# Design review: an antibody Fv against ribosomal protein uL29

Target, bacterial large ribosomal subunit protein uL29: MNADELRSLEVVDLEAKVKALEEDLFKVRFQHATAQLSDTSKIGKAKRLLARARTLLAERKAAAAS

Starting Fv, heavy and light variable domains: VH: EVQLVESGGGLVQPGGSLRLSCAASGYTFSLHSTHWVRQAPGKGLEWVGMILPASRLIRFNPNFKDRFTISADTSKNTAYLQMNSLRAEDTAVYYCATTEDSFNAFAYWGQGTLVTVSS VL: DIQMTQSPSSLSASVGDRVTITCKSSQSIYDDDDDDNDLAWYQQKPGKAPKLLIYWADSLESGVPSRFSGSGSGTDFTLTISSLQPEDFATYYCQQYYSNTRTFGQGTKVEIK

This is the structural model for those sequences.
Amino acid sequence: MNADELRSLEVVDLEAKVKALEEDLFKVRFQHATAQLSDTSKIGKAKRLLARARTLLAERKAAAAS
Amino acid sequence: EVQLVESGGGLVQPGGSLRLSCAASGYTFSLHSTHWVRQAPGKGLEWVGMILPASRLIRFNPNFKDRFTISADTSKNTAYLQMNSLRAEDTAVYYCATTEDSFNAFAYWGQGTLVTVSS
Amino acid sequence: DIQMTQSPSSLSASVGDRVTITCKSSQSIYDDDDDDNDLAWYQQKPGKAPKLLIYWADSLESGVPSRFSGSGSGTDFTLTISSLQPEDFATYYCQQYYSNTRTFGQGTKVEIK
């Protein structure tokens, strides 16, 4: 999901998406640990996407509190 | 297991209308974009448009936005492609596709439904 | 819109050959924010839906044989099959997902001699 798509989500759906991305990162790490995934670049990209989604969620929560 | 099943294809006359359905299962339908891609017989793939059901964000290939609309019903985990003013060149197999959580390439595809526009 | 041009349109090769397909975008599809190229490669066999092979230009999809690889950045991309197998007879499409629209290349048909 790209940045524009993440920005289109309401806070509740963005929270759900962050949880899904956390689960996806766990899956990618599990696949690497079991030798099903030899390229670690996918782990790094999954981490960056999760960090972006978390940043957007934090910004939205801060805006709602003001 | 992720599954996408298209339905609603068939024979229709030029100028007619048809609604295609994409029934989704095995993932959180509302949080993944659903895309329509068509392929005319013997031709390449052509992206039609998409919907992100949770936000109702819709994007179209400009060639189709005047005649086609995209919608979704999250209670049924189903996306729709409404096609109006159909022409012979709209004859194609229509696929729906969706993404993984972490990338926007089309990781999952349905089997397609055939639309034939002929007199 | 971002146009995607594949080369060649078709090719014939023998089992065991190294096959290279190129894809060129009309503008850069490198995403500075994500440090990735928003390019995918798909394989399609007659009568079947396309199958994702590669995303982010060089990331292999789960279950895809390691003889497939992708490379390139910006506007110039390559799909390589290191040792062609009989089951690799198919049409291959590149696709950009950088912009708000999606664009496929016209396809490359690979025929086995």

The site is mostly helical. The heavy chain meets the target's N-terminal region, including M1, E5, S8, D13, K17 and D24, while the light chain faces the basic K42, K45 and R52. Binder residues are labelled heavy or light, and unlabelled residues belong to the target. Numbering is sequential along each chain and follows no antibody scheme.

All structures and outcomes here are model predictions, not experimental measurements. Each round edits the baseline, the best design so far, and is compared with it.

## Round 1: light S59A

Light S59A is predicted to leave binding about the same. The CDR-L2 serine rests against K42, whereas alanine only grazes it, suggesting that this contact matters little. The baseline stays.

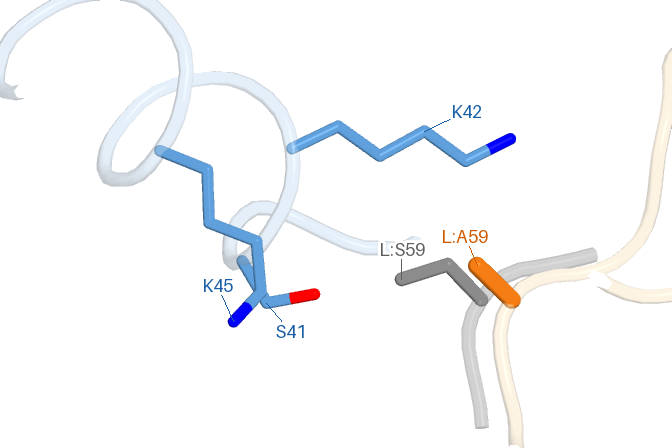
Light S59A with target S41, K42 and K45; in close-ups the old side chain is gray, the new one orange and target residues blue. Throughout, dashed lines are the polar contacts of just the one model drawn; the discussion ignores those that don't recur across predictions.

## Round 2: light D33M

With light D33M, predicted binding is essentially unchanged. Aspartate and methionine both just brush R52 from CDR-L1, so the swap removes no salt bridge and adds no real packing. It is not kept.

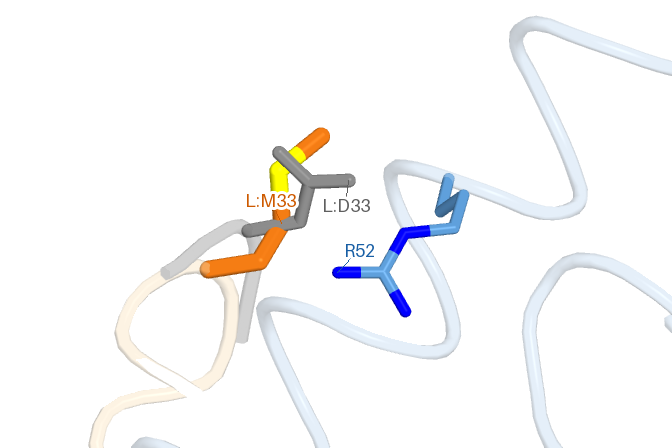
Light D33M beside target R52.

## Round 3: heavy D101E

Heavy D101E is predicted to boost binding and becomes the baseline. This CDR-H3 acid keeps its salt bridge to K17 and now also lies against D24. Elsewhere, heavy L31 and heavy S55 reach L9, and light D36 pairs with K45. The extra methylene may let the acid hold K17 while the surrounding loops settle more closely.

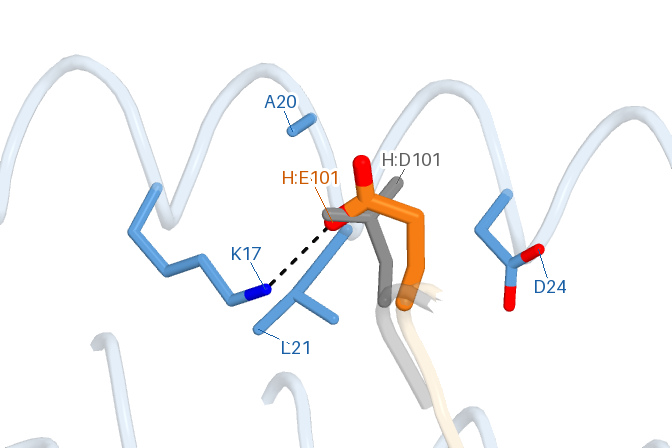
Heavy D101E with target K17, A20, L21 and D24.

## Round 4: light D35T

Light D35T makes no appreciable difference to predicted binding. A backbone hydrogen bond from CDR-L1 to K45 gives way to a faint touch on R48, so that bond appears dispensable. The baseline is retained.

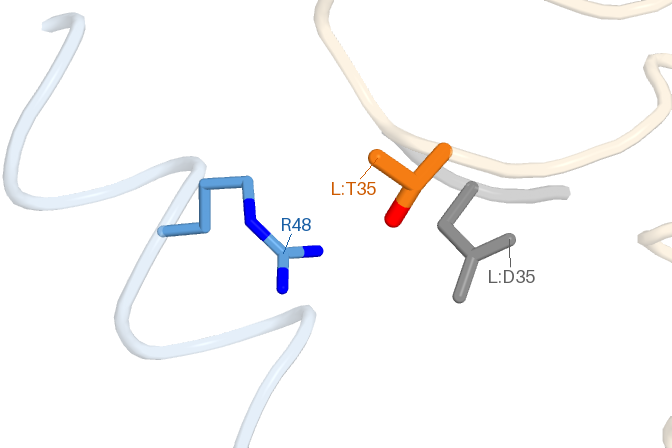
Light D35T near target R48.

## Round 5: light D33Y

Predicted binding holds steady with light D33Y. Aspartate only skims R48 and R52, while tyrosine lies against R52. Aromatic rings often pair well with arginine, but the added contact brings no evident benefit, and the edit is dropped.

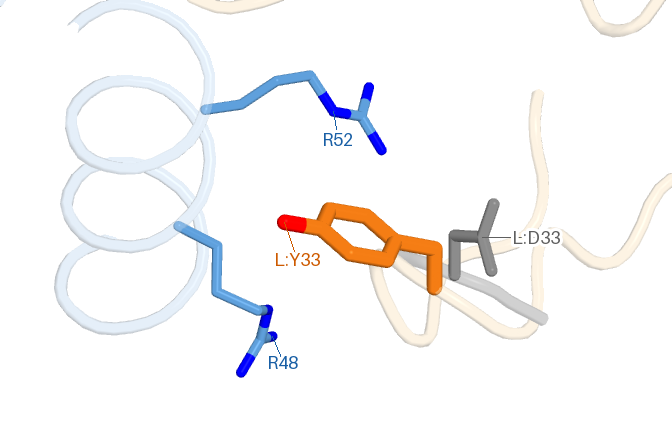
Light D33Y with target R48 and R52.

## Round 6: heavy L52F + S55V + S102F

Heavy L52F + S55V + S102F is predicted to diminish binding sharply. In CDR-H2, heavy F52 retains the leucine's contacts with M1 and E5, but heavy V55 loses the serine's hydrogen bond to S8. In CDR-H3, heavy F102 presses against L21, D24, L25 and A46, where serine made little contact.

The pose shifts, and heavy L57 leaves E5 and S8. Added bulk may be responsible, though no single edit can be blamed. All are discarded.

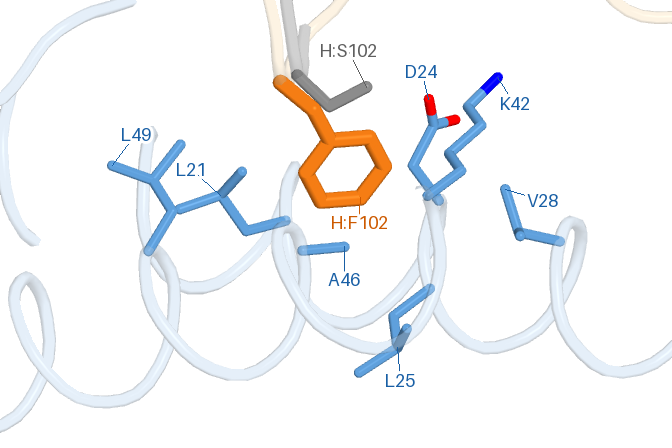
Heavy S102F among target L21, D24, L25, V28, K42, A46 and L49.

## Round 7: heavy N104F

On its own, heavy N104F is predicted to diminish binding greatly. The CDR-H3 asparagine hydrogen-bonds to the backbone of M1. Phenylalanine touches M1, E5 and L49, but its ring cannot supply that bond. The pose moves, separating heavy L52 from M1, and heavy L31 and heavy S55 from L9. A compact polar side chain seems to help position the target's N-terminus, so asparagine stays.

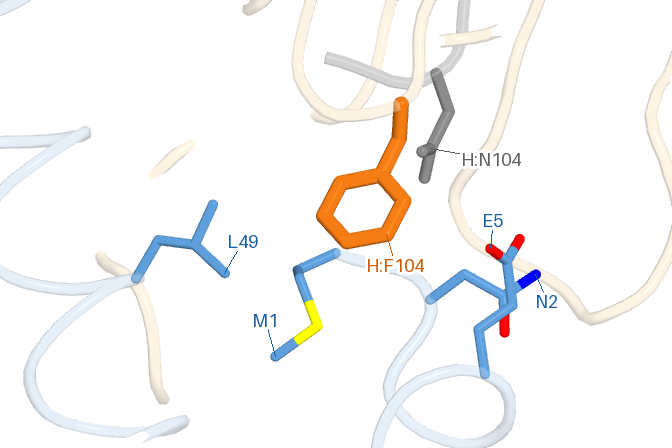
Heavy N104F with target M1, N2, E5 and L49.

## Round 8: heavy S55Q

Heavy S55Q is predicted to diminish binding. Glutamine still touches S8 and L9, but trades the hydrogen bond to S8 for one to the backbone of E5. Despite new bonds elsewhere, heavy L57 loses E5 and S8, and heavy L52 loses M1. The longer side chain probably disturbs the close fit of CDR-H2, and serine is retained.

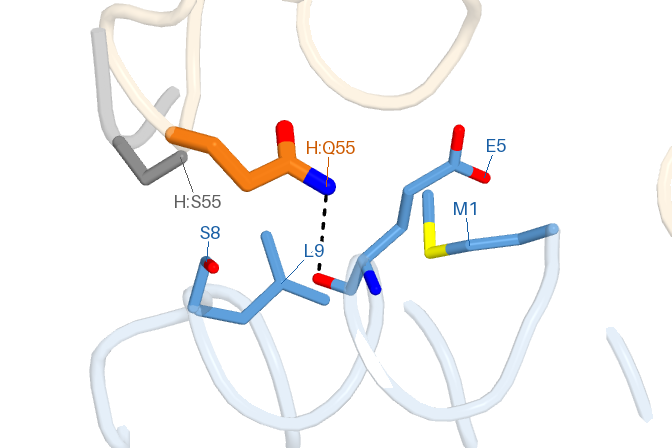
Heavy S55Q with target M1, E5, S8 and L9.

## Round 9: light L60K

For light L60K, predicted binding stays level. Slight contact between this CDR-L2 position and K42 becomes a backbone hydrogen bond, an interaction that does not use the added charge. The baseline stands.

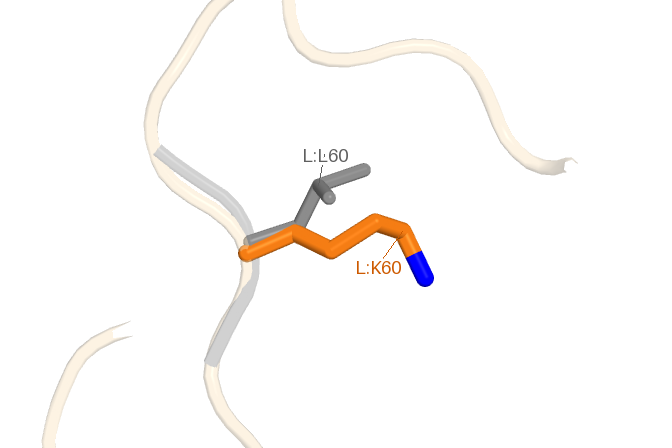
Light L60K, with no target residue close enough to be drawn.

## Round 10: light W56L + D58E + T101P

Together, light W56L + D58E + T101P are predicted to boost binding, and all enter the baseline. In CDR-L2, light L56 keeps the tryptophan's contact with K45 but gives up K42, and light E58 just reaches D39, where aspartate had no lasting contact. Light position 101, in CDR-L3, makes no stable contact before or after.

The gains appear in CDR-H3: heavy E101 adds a backbone hydrogen bond to K17, while heavy S102 bonds to D24 and meets A46. The benefit may therefore be indirect, and it cannot be assigned to one edit.

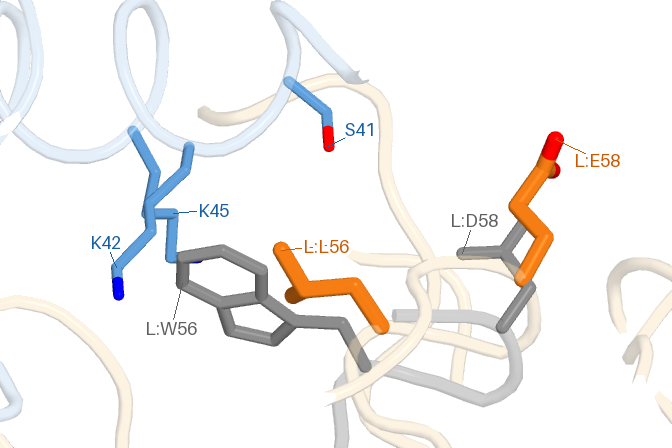
Light W56L + D58E with target S41, K42 and K45.

## Round 11: heavy S55T + E101D + S102A

Heavy S55T + E101D + S102A is predicted to diminish binding substantially. Heavy T55 preserves the contacts with S8 and L9. Heavy D101 keeps the K17 salt bridge and reaches M1 and L21, but loses its backbone bond to K17 and puts negative charge close to D24. Heavy A102 still meets A46 but lacks a hydroxyl to bond with D24.

Poorer chemistry around D24 is a plausible cause, consistent with round 3, although the edits are not separated here. None is kept.

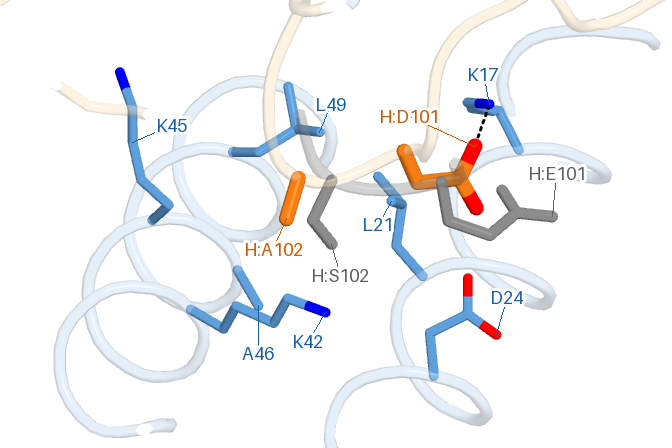
Heavy E101D + S102A with target K17, L21, D24, K42, K45, A46 and L49.

## Round 12: light Y55D

Light Y55D is predicted to boost binding and joins the baseline. The framework tyrosine lies against K42, which aspartate hardly reaches. Heavy L31 gains packing and a backbone bond with K17, and heavy E100 pairs with K27, while light S59 loses a bond to S41. The local contacts do not explain the gain, but a smaller, acidic residue may suit this basic face and let the heavy chain sit better.

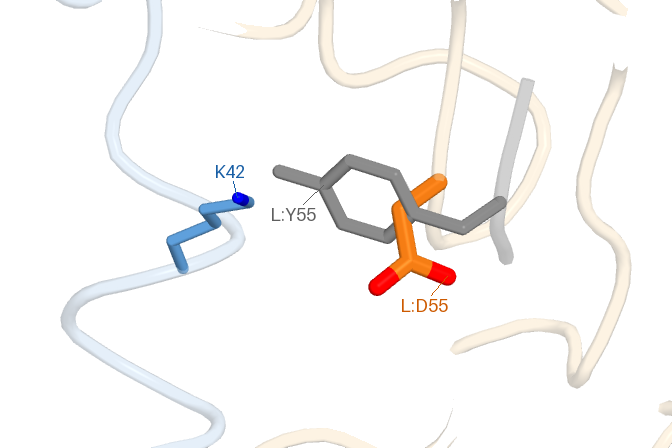
Light Y55D beside target K42.

## Round 13: light D33P

Light D33P leaves predicted binding much as it was. Proline, like aspartate, only brushes R48 and R52, and light D36 gains some packing with K45. This peripheral position seems tolerant even of a constrained backbone. The baseline is unchanged.

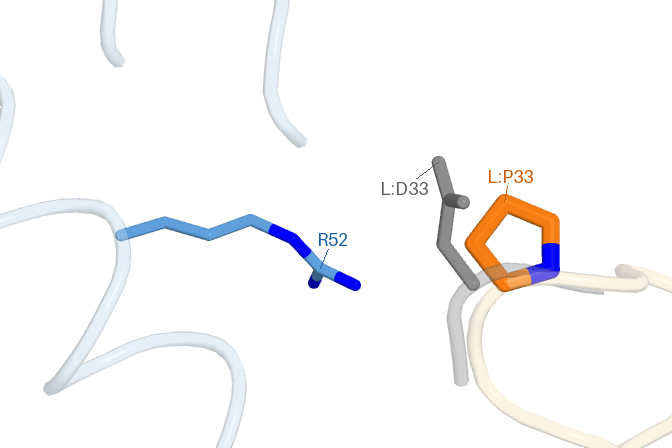
Light D33P near target R52.

## Round 14: light D34N

Predicted binding is about the same with light D34N. The CDR-L1 aspartate forms salt bridges with K45, R48 and R52, whereas neutral asparagine keeps only the backbone bond to R48. Light D38 also loses its pairing with K45. These bridges may be worth less than they look, perhaps because water competes for the charges. The edit is not adopted.

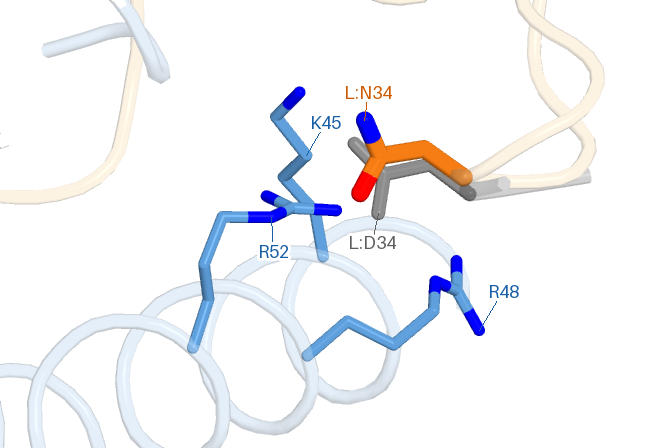
Light D34N with target K45, R48 and R52.

## Round 15: heavy F103Y + light D38N + light L60G

Heavy F103Y + light D38N + light L60G has little effect on predicted binding. In CDR-H3, heavy Y103 keeps the backbone bond with M1 and contacts with K42 and K45, losing V28 but gaining a hydrogen bond to the K42 backbone. Light N38 gives up the K45 salt bridge, and light G60 remains marginal. Gains and losses may cancel, and the baseline holds.

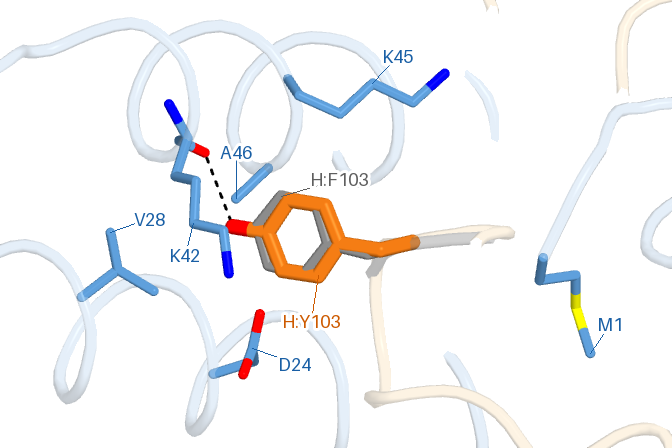
Heavy F103Y with target M1, D24, V28, K42, K45 and A46.

## Round 16: heavy L52D + heavy R59P + light S62R

Heavy L52D + heavy R59P + light S62R is predicted to diminish binding severely. Heavy D52 gains a salt bridge to K17 but loses the leucine's packing with E5 and L9. Heavy P59 forfeits the arginine's bridge to D4, and light R62 loses the serine's faint contact with Q36 and L37.

The pose changes, taking heavy L31 off A16 and K17. Disruption of CDR-H2 is the likely cause, though no edit is isolated. The set is discarded.

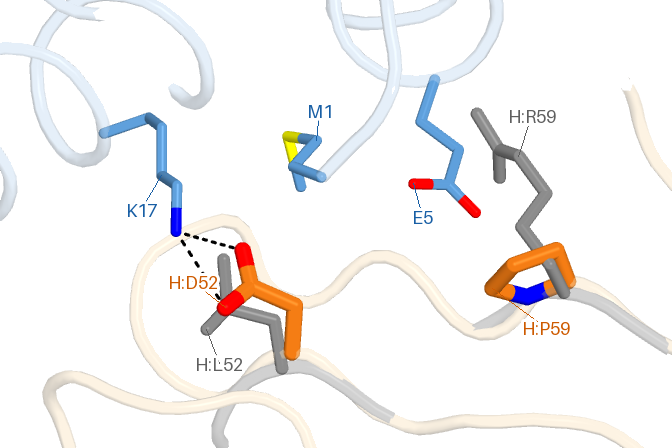
Heavy L52D + R59P with target M1, E5 and K17, the old binder laid onto the new pose.

## Round 17: light S59F

Light S59F is predicted to diminish binding. Serine's hydrogen bond to D39 is replaced by ring contacts with D39 and K42. Light L56 loses S41, and heavy S102 loses its backbone bond to D24. Since alanine was tolerated on an earlier baseline, bulk is a likelier problem than the missing hydroxyl. Serine stays.

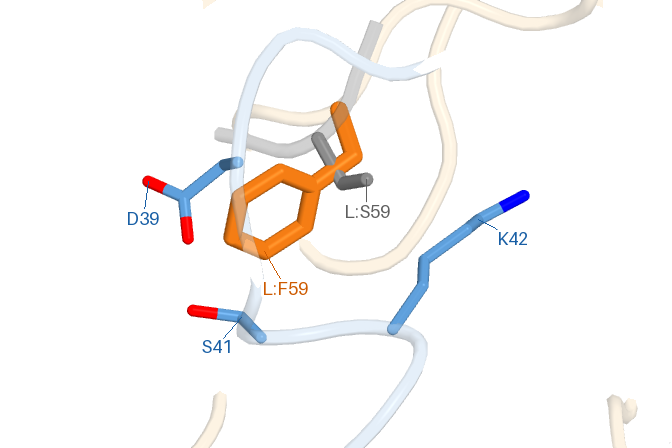
Light S59F with target D39, S41 and K42.

## The final design and what the target wants

The best design is the round 12 baseline, carrying heavy D101E and light Y55D + W56L + D58E + T101P. It is predicted to bind far better than the start, with a confidently modelled interface.

Final sequence: VH: EVQLVESGGGLVQPGGSLRLSCAASGYTFSLHSTHWVRQAPGKGLEWVGMILPASRLIRFNPNFKDRFTISADTSKNTAYLQMNSLRAEDTAVYYCATTEESFNAFAYWGQGTLVTVSS VL: DIQMTQSPSSLSASVGDRVTITCKSSQSIYDDDDDDNDLAWYQQKPGKAPKLLIDLAESLESGVPSRFSGSGSGTDFTLTISSLQPEDFATYYCQQYYSNPRTFGQGTKVEIK

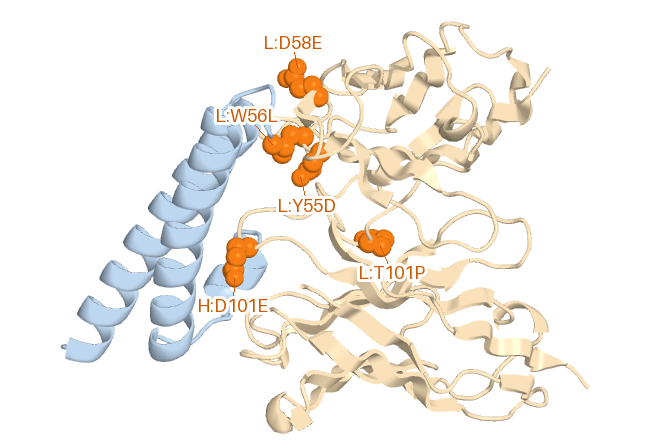
The final complex, with the target pale blue, the binder pale orange and side chains that differ from the start as orange spheres.

The predictions favor a closely fitted heavy chain. They support glutamate at heavy 101 for K17, a small hydrogen-bonding serine at heavy 55 for S8, and a compact amide at heavy 104 for the M1 backbone. Grouped edits suggest, less firmly, keeping leucine at heavy 52 against M1, E5 and L9, arginine at heavy 59 for D4, and serine at heavy 102 for D24. Heavy L31 and the aromatic heavy F103 also carry contacts in the final model.

Around K42 and K45, the predictions favor modest side chains: aspartate at light 55, a small residue at light 59 and, as part of a group, leucine at light 56. The acidic CDR-L1 complements K45, R48 and R52, but light 33, 34 and 35 each tolerate losing their charge.

The main thing to avoid is extra bulk at heavy 55, heavy 104 or light 59, where new contacts come at the cost of neighbouring ones and predicted binding falls.